Engineer: The target is the DNA-editing enzyme APOBEC-3G: MAAREIVCYEVEHMHNGTWVPLHQHRGFILNKASNNPGFPEGRHGELCLLDLISFWKLDLAQCYRVTCFISWSPCFSCAEKVAEFLQENPHVNLRIFAARIYDYQQGYKKGLRRLDRAGASISVMKYSEFRHCWDTFVDHRGHPFQPWEGLDEHSQDLSGRLQAVLQGN

The starting nanobody, numbered sequentially along its chain, is: QVQLVESGGGLVQPGGSLRLSCAASRSISDADLVGWYRQAPGKERESVASHFTDDPPEYADSVKGRFTISRDNAKNTVYLQMNSLKPEDTAVYYCTTASNDLFGESWGQGTQVTVSS

Where does it sit?

Analyst: Across the target's N-terminus, loops carrying Trp72 and Arg100 to Gln106, and a hydrophobic patch around Phe130. Structures and effects alike are computed, with no lab measurement behind them. Mutations are always the binder's, and the residues they touch are the target's.

Engineer: The first trial is glutamate 105 to aspartate, in CDR3.

Analyst: Glu105 rests against Arg100. The mutation is computed to be favorable and becomes the baseline. Asp105 adds a salt bridge to Arg100, perhaps outweighing contacts lost by binder Tyr37, Phe52 and Asp101.

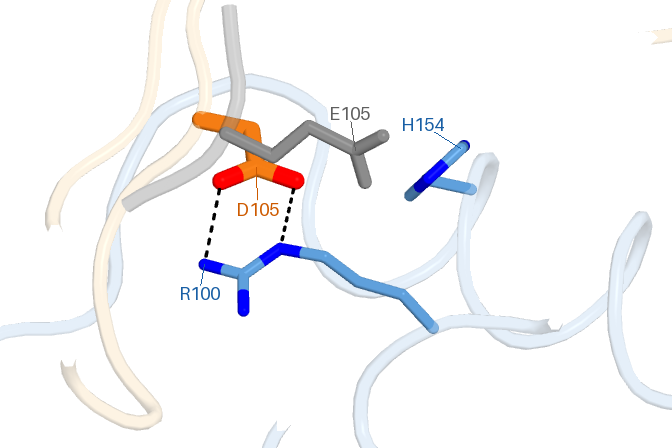
Glutamate 105 to aspartate near Arg100 and His154, with the old side chain gray, the new orange and target residues blue. In every panel, a dashed line is a polar contact in that particular model; some don't hold up in repeat predictions, and the text doesn't count them.

Engineer: What about aspartate 32 to asparagine in CDR1, with phenylalanine 103 to aspartate in CDR3?

Analyst: Asp32 has no steady partner, while Phe103 nestles among Phe130, Cys133, Trp134, Val138, Phe145 and Trp148. Predicted binding is much weaker, with no reliable pose. Burying a charge is the likely cost, though neither mutation is isolated.

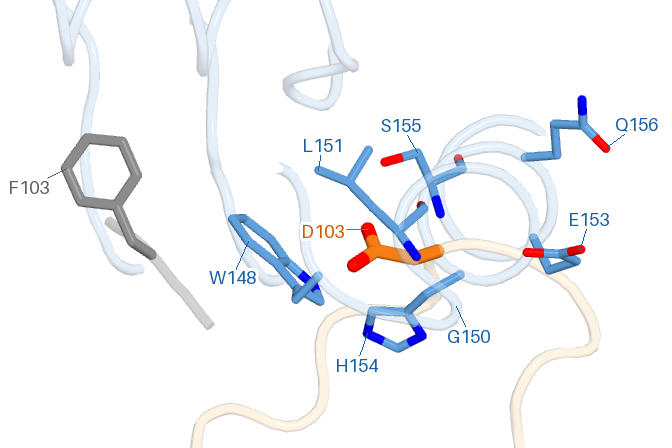
Phenylalanine 103 to aspartate, overlaid on the earlier pose near Trp148 and His154.

Engineer: And leucine 102 to proline?

Analyst: This CDR3 leucine touches Phe69, Ile70, Met125 and Cys133. The mutation is predicted to be strongly deleterious, leaving the placement uncertain. Proline restricts the backbone, which may not suit this version of the loop.

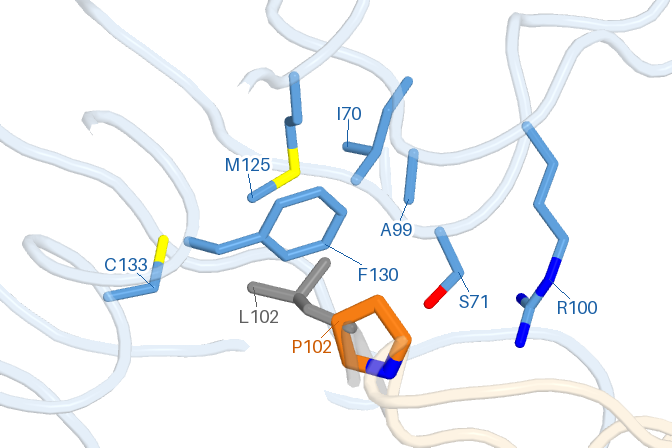
Leucine 102 to proline near Ile70, Met125 and Cys133.

Engineer: How does glutamate 58 to tyrosine fare, in CDR2?

Analyst: Glu58 hydrogen-bonds to Tyr102. Predicted binding is weaker, and no dependable pose emerges. The ring may fit poorly among its present neighbors.

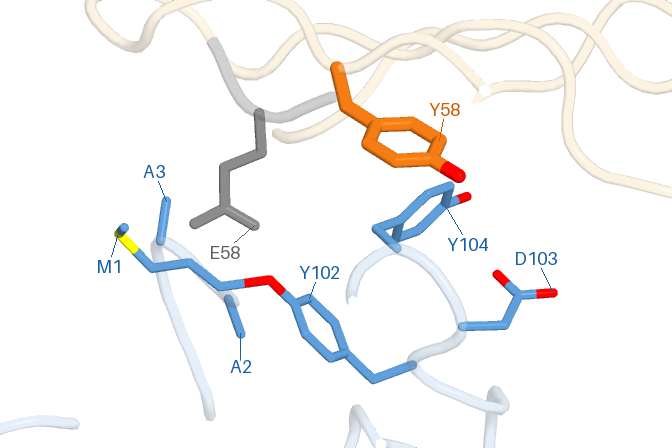
Glutamate 58 to tyrosine near Tyr102 and Tyr104.

Engineer: Take leucine 33 to phenylalanine, leucine 102 to proline and aspartate 105 to glutamate together.

Analyst: Leu33, in CDR1, touches Trp72, Leu102 lies by Met125, and Asp105 pairs with Arg100. The combination is computed to be unfavorable. Without a trustworthy pose, contacts cannot explain why.

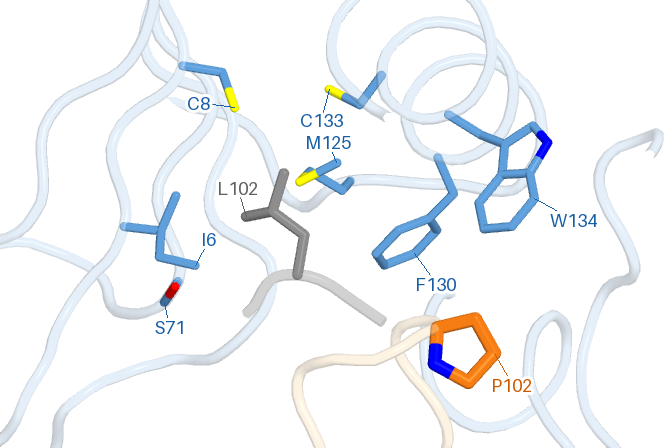
Leucine 102 to proline, overlaid on the earlier pose near Met125 and Phe130.

Engineer: And just leucine 102 to proline with aspartate 105 to glutamate?

Analyst: The same Met125 and Arg100 contacts are involved. Predicted binding is stronger, and this pair becomes the baseline. Pro102 touches Met125 and Phe130, while Glu105 keeps the salt bridge and hydrogen-bonds to His154. Proline apparently works when the longer acid accompanies it. The previous trial differs only by Phe33, which may crowd Trp72.

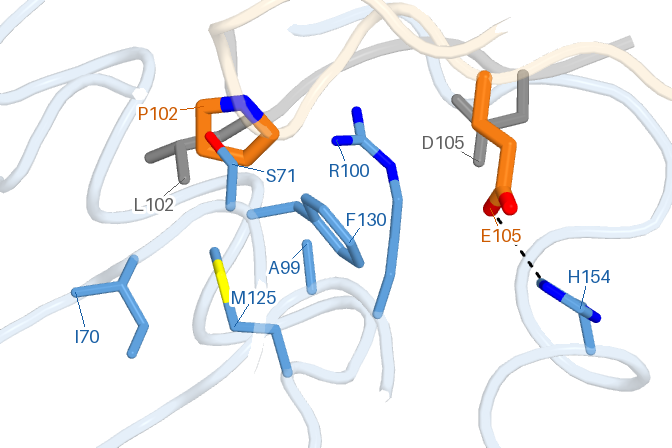
Leucine 102 to proline and aspartate 105 to glutamate near Met125, Arg100 and His154.

Engineer: What does glutamate 58 to tyrosine do on this baseline?

Analyst: Here Glu58 lies against Gln105. The mutation is predicted to be deleterious. Tyr58 meets Tyr104, but binder Glu105 loses its salt bridge to Arg100, suggesting that fitting the ring disturbs the wider interface.

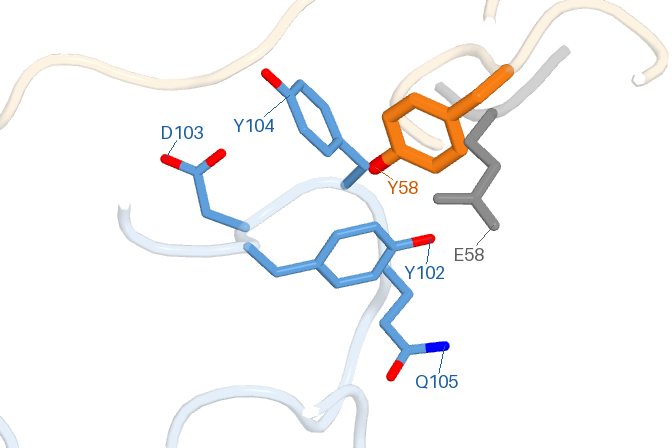
Glutamate 58 to tyrosine near Tyr104 and Gln105.

Engineer: Suppose we combine serine 50 to glycine, glutamate 58 to tyrosine and glycine 104 to serine.

Analyst: In CDR2, Ser50 touches Tyr104 and Glu58 touches Gln105; Gly104, in CDR3, only grazes Arg100. The set is predicted to be beneficial and becomes the baseline. Tyr58 lies against Tyr104 and Gln105 and hydrogen-bonds to Gln106. Gly50 now just brushes Tyr104, as Ser104 does Arg100. Removing the serine side chain may make room for the ring, but the contributions cannot be separated.

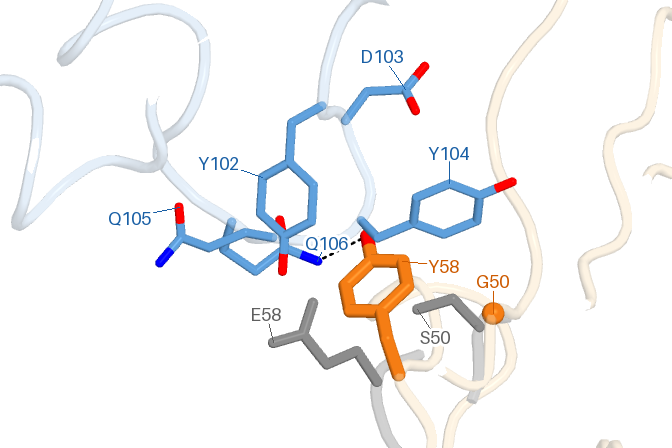
Glutamate 58 to tyrosine and serine 50 to glycine near Tyr104, Gln105 and Gln106.

Engineer: What about serine 99 to glutamate, asparagine 100 to leucine and aspartate 101 to proline?

Analyst: In CDR3, Ser99 and Asp101 make backbone hydrogen bonds to Arg100. Asn100 touches Arg4 and Glu5, bonding to Arg4's backbone and, through its own backbone, to Ser71. Predicted binding is far weaker, with no settled pose. Leucine lacks a polar side chain and proline a backbone NH, so this network probably suffers.

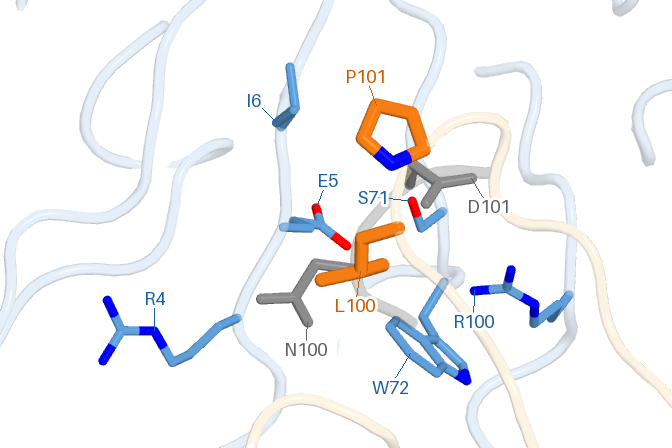
Asparagine 100 to leucine and aspartate 101 to proline, overlaid on the earlier pose near Arg4, Ser71 and Arg100.

Engineer: And leucine 33 to phenylalanine, proline 102 to glutamate and serine 104 to valine?

Analyst: Leu33 touches Trp72 and Tyr104, Pro102 meets Met125, and Ser104 skims Arg100. Together they are computed to be highly unfavorable, without a credible pose. Phe33 is already suspect, and a charge beside Met125 could add to the cost.

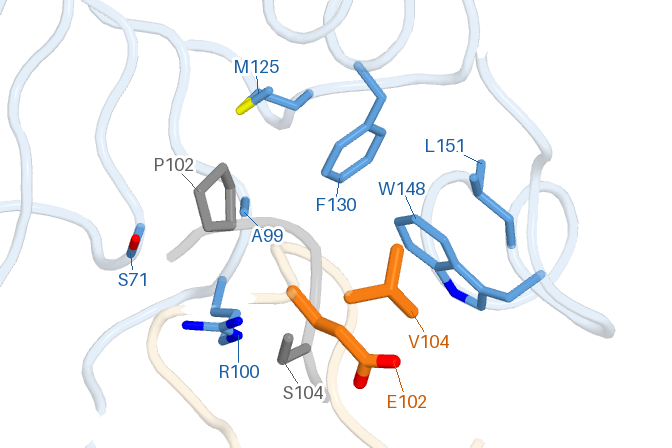
Proline 102 to glutamate and serine 104 to valine, overlaid on the earlier pose near Met125 and Arg100.

Engineer: How about glycine 35 to arginine?

Analyst: Gly35, in CDR1, makes only glancing contact with Tyr104. Predicted binding is much weaker, and the placement is unresolved. Arginine probably takes space that Tyr104 needs.

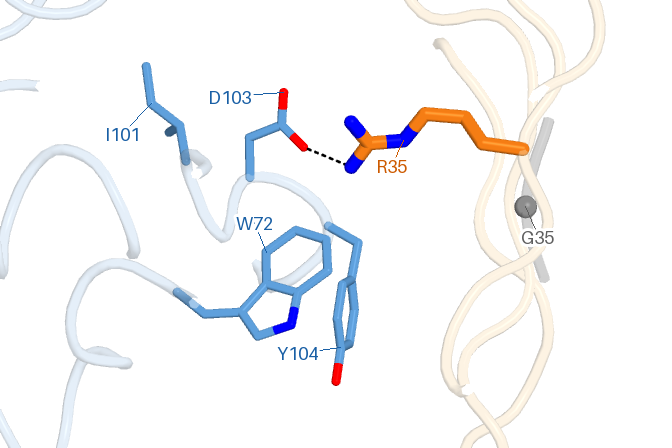
Glycine 35 to arginine near Asp103 and Tyr104.

Engineer: Phenylalanine 103 to arginine?

Analyst: The ring contacts Phe130, Cys133, Trp134, Val138 and Phe145. This is predicted to be severely deleterious, with no firm pose. As a lone mutation, it supports the inference that this hydrophobic pocket disfavors charge.

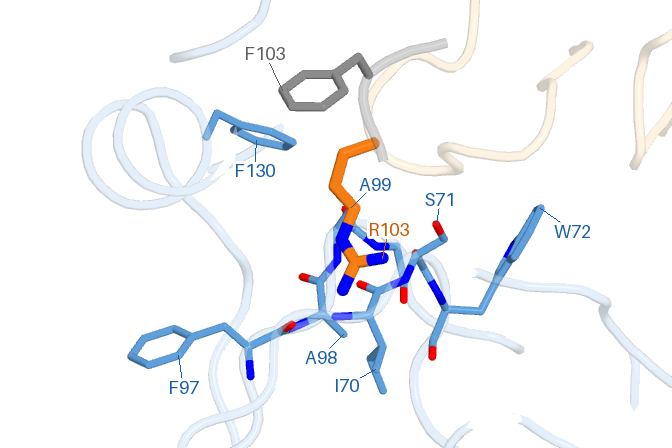
Phenylalanine 103 to arginine, overlaid on the earlier pose near Arg100 and Phe130.

Engineer: Consider phenylalanine 52 to tryptophan with alanine 98 to isoleucine.

Analyst: Phe52, in CDR2, touches Ala3, Trp72, Tyr102 and Tyr104; Ala98, in CDR3, touches Trp72 and Arg100. The pair is computed to be very unfavorable and has no convincing pose. Both add bulk near Trp72, so either might crowd it.

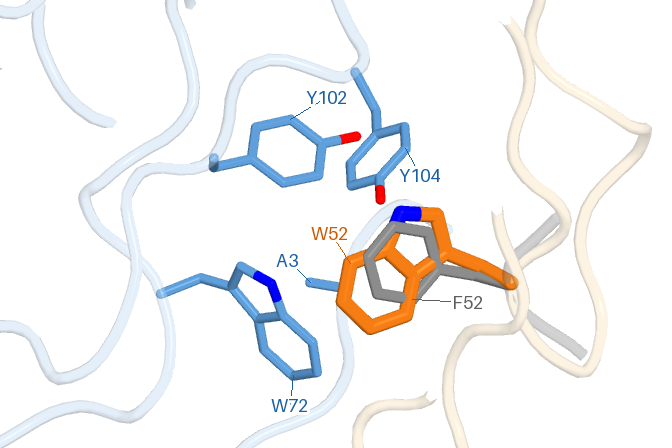
Phenylalanine 52 to tryptophan, overlaid on the earlier pose near Trp72 and Tyr102.

Engineer: What of leucine 33 to alanine with phenylalanine 103 to isoleucine?

Analyst: Leu33 lies against Trp72 and Tyr104, and Phe103 occupies the Phe130 pocket. Predicted binding is far weaker, and the pose is in doubt. Both replacements are nonpolar but smaller, so either may leave a gap.

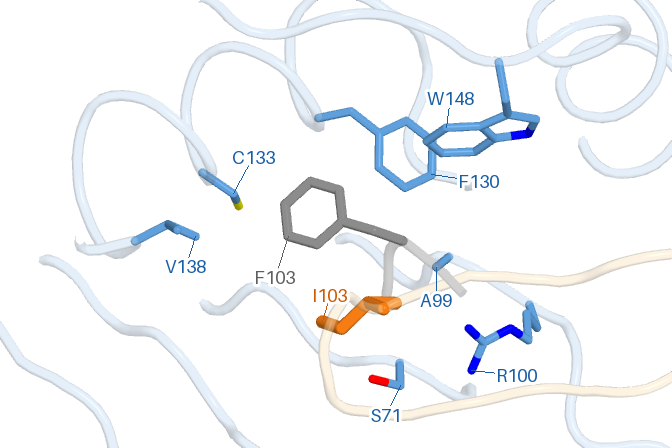
Phenylalanine 103 to isoleucine, overlaid on the earlier pose near Phe130 and Val138.

Engineer: And aspartate 101 to tyrosine with serine 104 to valine?

Analyst: Asp101's backbone bonds to Arg100, which Ser104 hardly contacts. The pair is predicted to be strongly deleterious, with no reliable placement. Added bulk might distort CDR3, but the old contacts don't settle it.

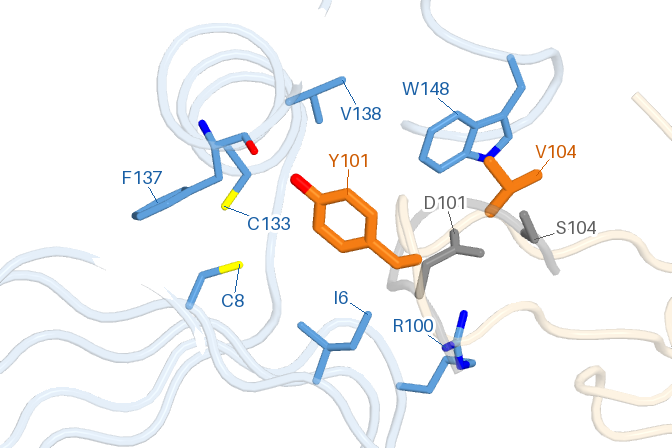
Aspartate 101 to tyrosine and serine 104 to valine near Arg100 and Val138.

Engineer: Take leucine 33 to arginine with asparagine 100 to glutamine.

Analyst: Leu33 meets Trp72 and Tyr104, while Asn100 links Arg4 and Ser71. Predicted binding is much weaker, and no clear pose results. Arginine may fit badly between the rings, or glutamine may overshoot asparagine's hydrogen bond.

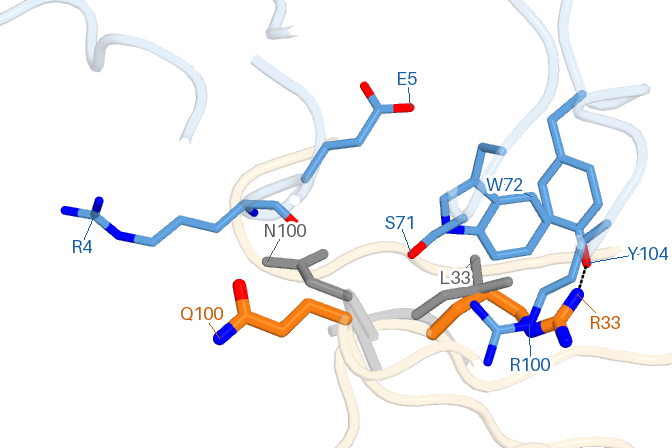
Leucine 33 to arginine and asparagine 100 to glutamine near Trp72, Tyr104 and Arg4.

Engineer: What happens with alanine 98 to proline?

Analyst: Ala98 sits against Trp72 and Arg100. The mutation is computed to be strongly unfavorable. Pro98 keeps both contacts, and binder Glu105 gains packing against His154. However, binder Tyr37 loses its hydrogen bond to Tyr104, and binder Phe52 leaves Trp72 and Tyr104. Proline may shift how the whole nanobody sits.

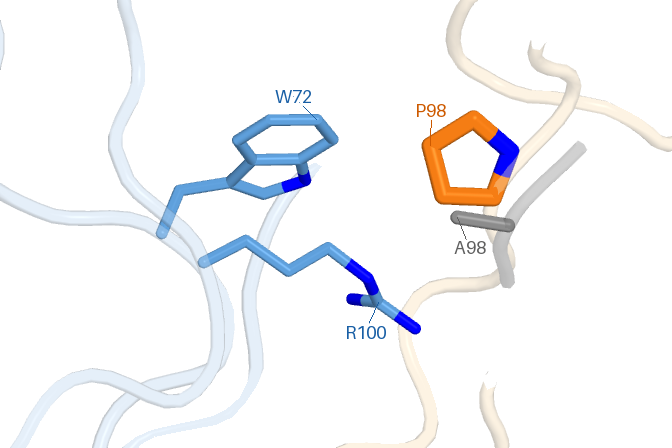
Alanine 98 to proline near Trp72 and Arg100.

Engineer: And tyrosine 58 to glutamate with asparagine 100 to aspartate?

Analyst: Tyr58 engages Tyr104, Gln105 and Gln106; Asn100 touches Arg4, Glu5 and Ser71. Predicted binding is far weaker, without a dependable pose. The lost ring could matter, as could an acid beside Glu5 that cannot donate asparagine's hydrogen bond.

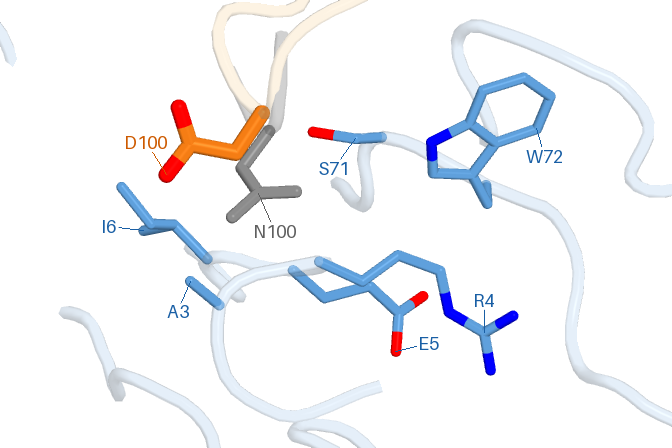
Asparagine 100 to aspartate near Arg4, Glu5 and Ser71.

Engineer: Which design is best overall?

Analyst: The one carrying serine 50 to glycine, glutamate 58 to tyrosine, leucine 102 to proline and glycine 104 to serine. Its predicted binding is much stronger than the start's, with moderate confidence in the interface: QVQLVESGGGLVQPGGSLRLSCAASRSISDADLVGWYRQAPGKERESVAGHFTDDPPYYADSVKGRFTISRDNAKNTVYLQMNSLKPEDTAVYYCTTASNDPFSESWGQGTQVTVSS

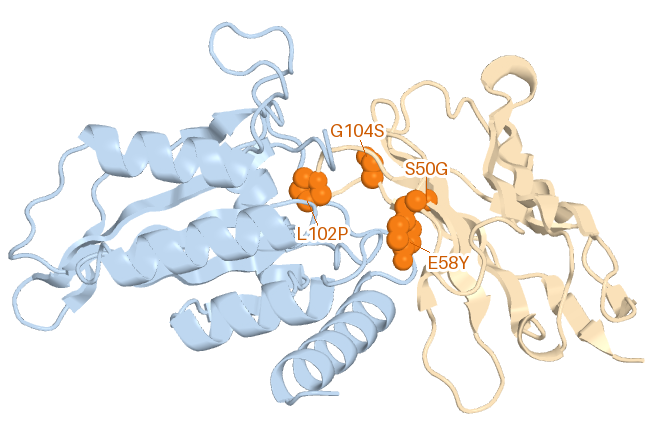
The final complex, target pale blue and binder pale orange, with side chains that differ from the start as orange spheres.

Engineer: What does this target want from a binder?

Analyst: In CDR3, the predictions favor aromatic Phe103 in the hydrophobic pocket, Pro102 paired with Glu105, which reaches target Arg100 and His154, and Asn100 within a stretch of backbone hydrogen bonds. Around target Trp72 and Tyr104, they favor the binder's nonpolar Leu33 and Phe52, hydrogen-bonding Tyr37, and small Gly35 and Ala98. Binder Tyr58 is favored in company with Gly50 and Ser104. They disfavor charge at binder position 103, extra bulk at 33 or 35, and proline at 98.